User: The target is 3-deoxy-manno-octulosonate cytidylyltransferase from Helicobacter pylori, with this sequence: MIIIPARLKSSRFENKVLEDIFGLPMVVRCAKNANLVDECVVACDDESIMQTCQKFRIKAVLTSKHHNSGTERCLEAARILGLKNDERVLNLQGDEPFLEKEVILALLEATQNAPFMATCAKVIDEEQAKSPNLVKVVLDSQNNALYFSRSLIPVLRDFDAKRQTPLLGHIGIYGFHNKEILEELCALKPCVLEEIEKLEQLRALYYQKKIAVKIVQSQSVGIDTKEDLQNALKIFSPNLLER

The starting design is a 69-residue minibinder: MDYLKKLPGYSAEEAIALFKRELEEYAKRKAKGEDVTEEGRDLEKLFDFAIEKAGLNKTFFEFVRKLNQ

Predicted structure:
């Protein structure tokens, strides 16, 4: 099961998940992409999202407006859908309409072997790594996450040296081998690190839960602003926007 | 619209060429502020036909990007 949490309100892009992208709303594009891999359900917080999904024949469930994270919304949706404790859950996002099918398949594979949860990362350059909106991850010898940060990590102390390891940008999608792990994650108490960084996955690390990381090839970007969408469209359809 | 009724007779190459042309027309009309909701849905149906006929397994934007490169 793939679950896409979607909120109507977005501080920097009003009604972002309903923004039209070549005839389909953003969240519908995300769900259609996910349905190439597995059964997908949109977990929405507003009737307008639910009605839009129904119009485009996308499965949706209405969830509480009061969730503090997409992961909590995914758990509520899994409970509403009656998922068994041993059923796998993938958590994708409603604001990544450009995510490649192969990235979703890589997450699925990584989830099967993860002791707790899985995610994805991609190789980035130093210019990309300077942005606090692109999360960086550093890995141990088994490709489990050591830390996630909005700061550039790891720091190259000697600016003249070549990097011996690539910089990795986090792709904010998650896999849970079963619903019981998702329930365990959501039962963990908030931690100070996740508040400082505004990164919910740090709670798992704080309580010594492993996050397996699959390194993938991706040109996808998450959409936070209308400018992000226009810039992404220039990459994917440059001739269509210059006119 | 009219092209959707003719699709069963199209080769993969013909459907891909039609998709590229219709995508450009959609974008021009949308940039002018026209309501292209129905045209966008038709374009998605054309995409689904073209990708299936070509035996490809790509998202909409993976396909669009390849056509523009």

What is the site like?

Advisor: It combines a hydrophobic patch, including target I21, F22, F98, F236 and L240, with charged residues such as R29, K32, E100 and K101. All structures and binding outcomes here are computed predictions, not measurements.

User: What happens if the binder takes Y to V at position 26, K to H at 30, N to W at 57 and F to V at 61?

Advisor: The variant ranks far worse and cannot be placed reliably. Originally, binder Y26 touches target F22 and G23, K30 pairs with target D20, N57 meets target K101, and F61 sits in the hydrophobic patch. Shrinking both aromatic residues probably sacrifices packing.

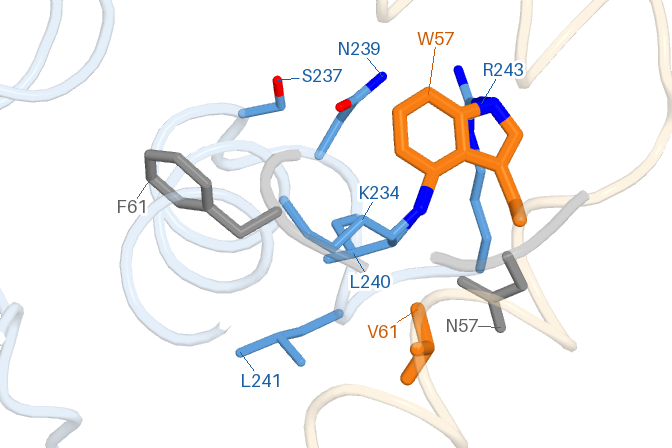
F to V at 61 and N to W at 57 by target K234, L240 and L241, with the old binder overlaid on the new pose (old side chains gray, new orange, target blue). Each close-up shows one of several predicted models, with close polar atoms joined by dashes; a bond that most other predictions lack is treated as absent in the text.

User: What about E to D at position 44, E to D at 62 and N to L at 68?

Advisor: The predicted effect on the starting design is strongly negative. Binder E44 initially forms salt bridges with target R29 and K32, E62 rests against target E100, and N68 grazes the target around F236. The new pose is too uncertain to explain the drop.

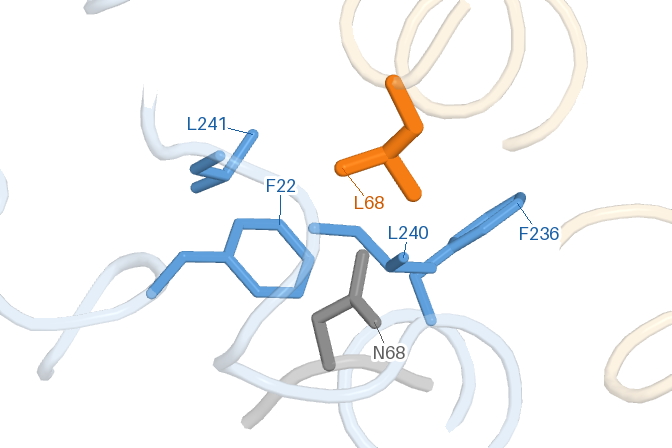
N to L at 68 by target F22, F236, L240 and L241, with the old binder overlaid on the new pose.

User: And L to Q at position 23, N to I at 57 and F to I at 61?

Advisor: The calculation heavily disfavors them, leaving no dependable pose. Binder L23, in helix 1, starts against target L240. Polar glutamine may suit that neighbor poorly, and isoleucine lacks the broad ring of binder F61.

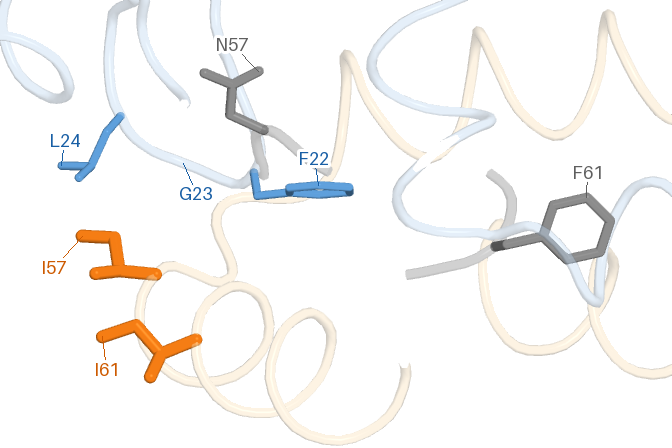
F to I at 61 and N to I at 57 by target F22, G23 and L24, binders superimposed.

User: How about Y to I at position 26, R to Y at 41, F to Y at 61 and V to N at 64?

Advisor: These are expected to hurt greatly. Beforehand, binder R41 lies against target F56 and V64 skims target F236; afterward, placement is uncertain. One possible cost is burying a hydroxyl at position 61 in the hydrophobic patch.

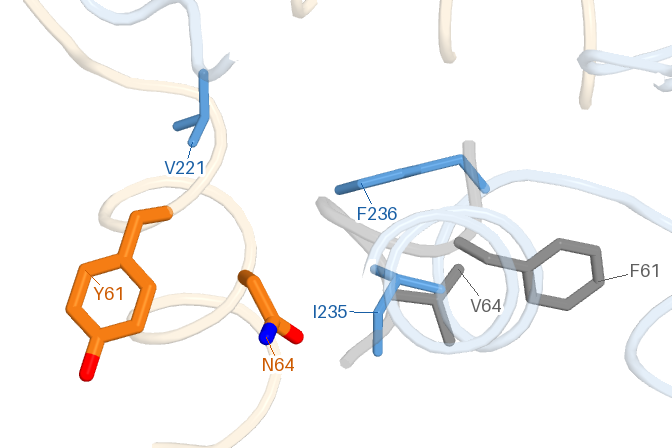
F to Y at 61 and V to N at 64 by target V221, I235 and F236, binders superimposed.

User: What of L to F at position 23, T to Y at 59 and V to F at 64?

Advisor: This variant ranks much worse. Binder T59 originally meets target N33 from the loop before helix 3. All three side chains grow, so crowding is plausible, but there is no trustworthy pose to confirm it.

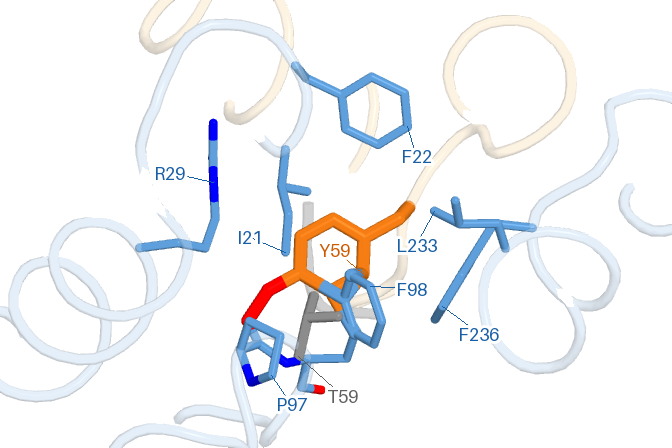
T to Y at 59 by target F22, F98 and F236, binders superimposed.

User: And K to Y at position 30, D to W at 48 and F to L at 61?

Advisor: The predicted effect is sharply negative, with the docking unresolved. The mutations remove the charges pairing binder K30 with target D20 and binder D48 with target K32, along with the ring at 61. Any of these losses could contribute.

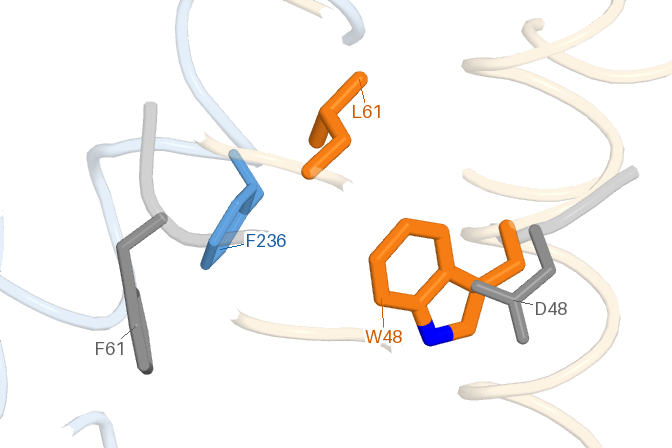
F to L at 61 and D to W at 48 with target F236, binders superimposed.

User: What about L to W at position 23, F to Q at 60 and R to I at 65?

Advisor: They are strongly disfavored, so the start remains the working design. There, binder F60 lies against target F22 and R29, while R65 hydrogen-bonds to target Q219. Glutamine probably covers less of that surface, and isoleucine's side chain cannot hydrogen-bond, though the new arrangement is unclear.

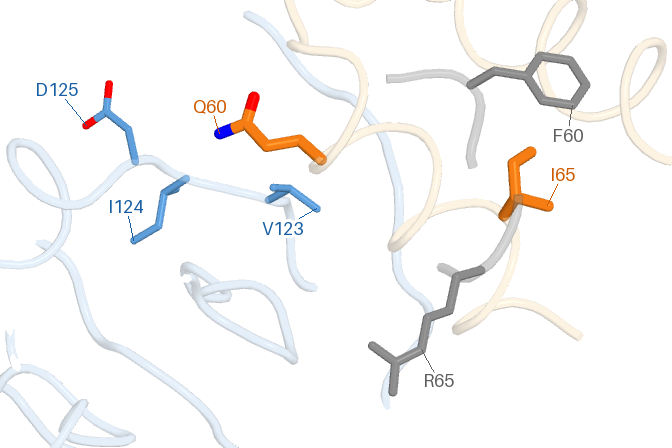
F to Q at 60 and R to I at 65 by target V123, I124 and D125, binders superimposed.

User: How do L to Y at position 7, R to K at 29, N to Q at 57 and K to L at 58 fare?

Advisor: The variant ranks better and becomes the working design. Where binder N57 simply touches target K101, Q57 hydrogen-bonds to it, including through the backbone. Binder positions 7 and 29 make no steady contact, and 58 still only brushes target L36. Glutamine's longer reach is a plausible cause, though it is not isolated.

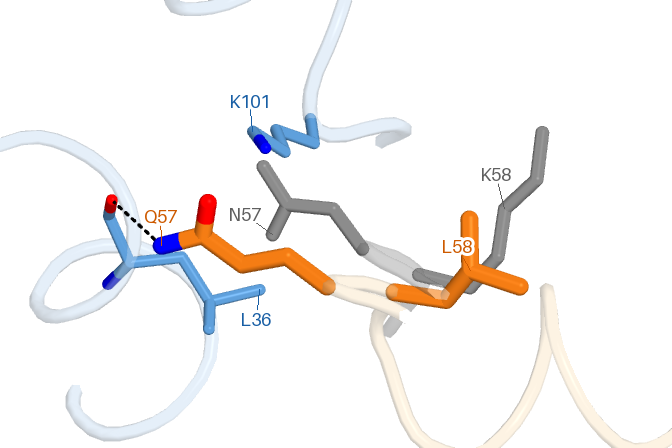
N to Q at 57 and K to L at 58 by target L36 and K101.

User: From there, what about Y to F at position 26, K to E at 28 and F to I at 61?

Advisor: These are expected to hurt badly. Binder F26 keeps target F22 but, lacking the hydroxyl, loses hydrogen bonds to target D20 and G23. Binder I61 stays in the patch, gaining target F236 but losing I21 and L233. The salt bridges from binder K30 and D48 also vanish, and a new one from E28 to target R243 apparently cannot compensate.

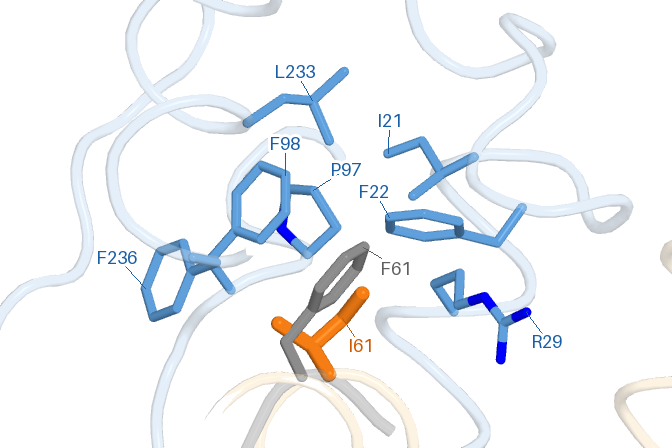
F to I at 61 among target I21, F22, F98, L233 and F236.

User: What do E to D at position 44, E to D at 62 and N to L at 68 do in this working design?

Advisor: Here the predicted effect is positive, and all three carry forward. The shorter binder D44 keeps its salt bridges to target R29 and K32, and D62 retains target E100 and K101. Binder L68 now settles against target F236 and L241, a sensible hydrophobic match, while T59 gains target L36 and K101. Some packing elsewhere is lost. The same mutations are strongly disfavored in the starting design, so their effect depends on the surrounding sequence.

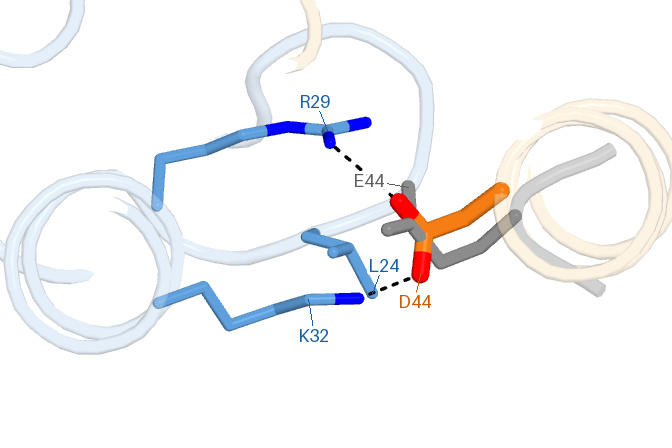
E to D at 44 by target L24, R29 and K32.

User: And Y to F at position 10, A to E at 17, R to K at 21 and T to P at 37?

Advisor: The calculation favors this variant, making it the working design. None of these positions has a steady target contact, although binder P37 now grazes target G23. Binder R65 gains target F236, while L23 and L68 lose target L241. The contacts do not explain the gain.

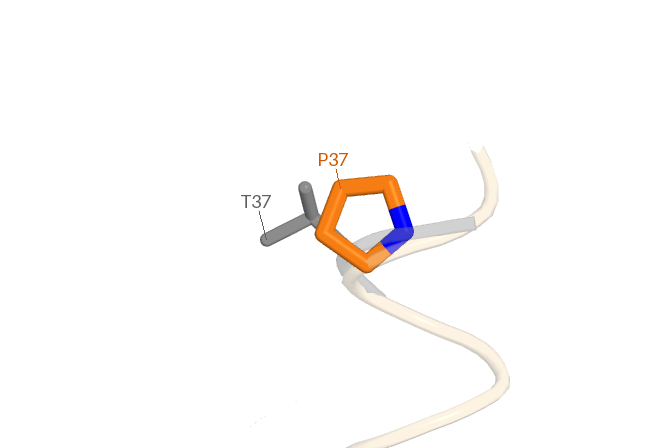
T to P at 37, with no target residue near enough to draw.

User: What about L to F at position 4, K to E at 6 and A to P at 12?

Advisor: The predicted effect is neutral, so they are not kept. None of these residues engages the target steadily, before or after. Contacts appear elsewhere, including binder K30 pairing with target D20, without improving the ranking.

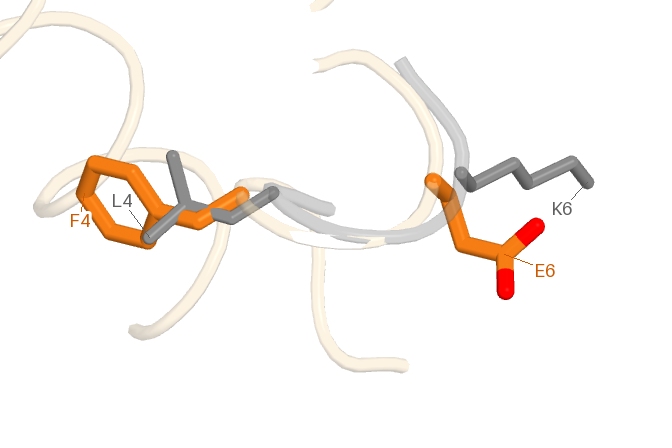
L to F at 4 and K to E at 6, with no target residue near enough to draw.

User: How about L to I at position 58, L to Y at 68 and Q to Y at 69?

Advisor: The variant ranks about level, and the working design stands. Binder I58 still brushes target L36, and Y68 meets target L240 as leucine does. Binder Y69 adds contacts along target F236 to N239, but binder D62 and R65 lose hydrogen bonds to the target backbone, perhaps canceling the benefit.

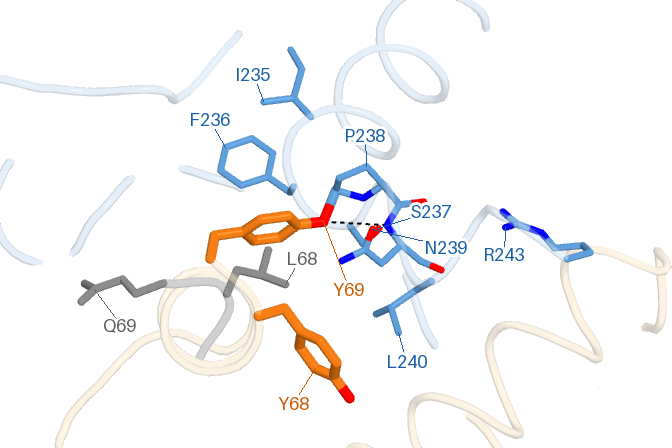
L to Y at 68 and Q to Y at 69 by target F236, P238, N239 and L240.

User: And R to V at position 41, D to F at 44 and F to V at 61?

Advisor: The calculation strongly disfavors them and gives no credible pose. In the working design, binder R41 touches target G23 and F56, and D44 pairs with target R29 and K32. Phenylalanine cannot form those salt bridges, and valine at 61 probably underfills the patch.

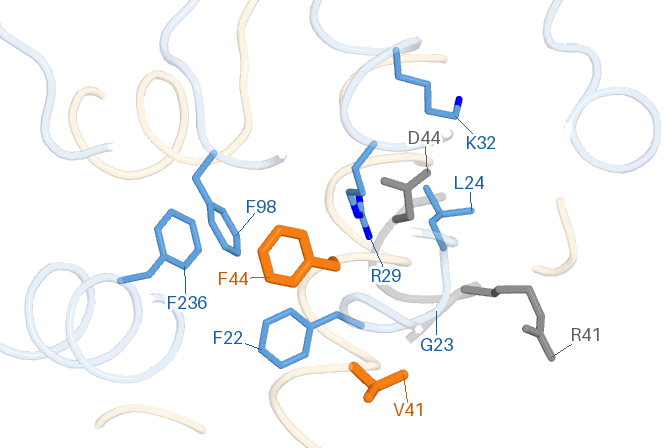
D to F at 44 and R to V at 41 by target L24, R29 and K32, binders superimposed.

User: Which design ranks best overall?

Advisor: The working design, which ranks far better than the start and has a moderately confident predicted interface. It carries the mutations giving Y7, K29, Q57 and L58, then D44, D62 and L68, then F10, E17, K21 and P37.

Its sequence is: MDYLKKYPGFSAEEAIELFKKELEEYAKKKAKGEDVPEEGRDLDKLFDFAIEKAGLQLTFFDFVRKLLQ

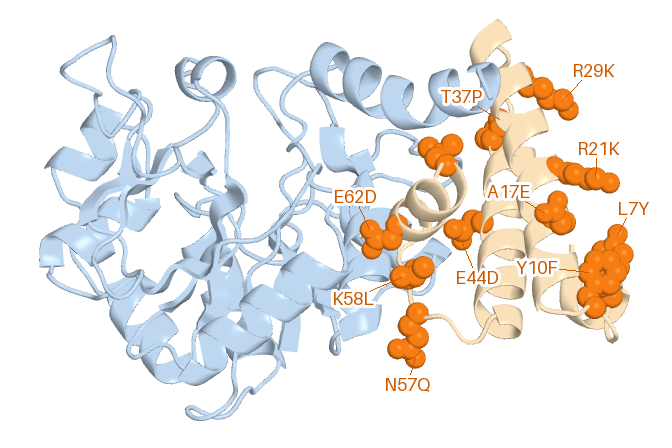
The whole complex, with the target pale blue, the binder pale orange and side chains that differ from the start as orange spheres.

User: What does this target want from a binder?

Advisor: The predictions favor phenylalanines at binder positions 60 and 61, both against target F22, with 61 also reaching target I21, F98 and F236. Nearby, binder Y26 covers target F22, and nonpolar L23, A27 and L68 gather around target L240. Acidic side chains at 44 and 48 complement target K32, with 44 also pairing with target R29. Polar binder Q57, T59 and D62 engage target K101, while R65 pairs with target E100.

The predictions argue against replacing binder F61: every variant with valine, isoleucine, leucine or tyrosine there ranks far worse. So do those that remove the charge at 44 or 48, or replace binder L23 or Y26. Because mutations always come in groups, these preferences are inferences, and a combination disfavored in one sequence can be favored in another.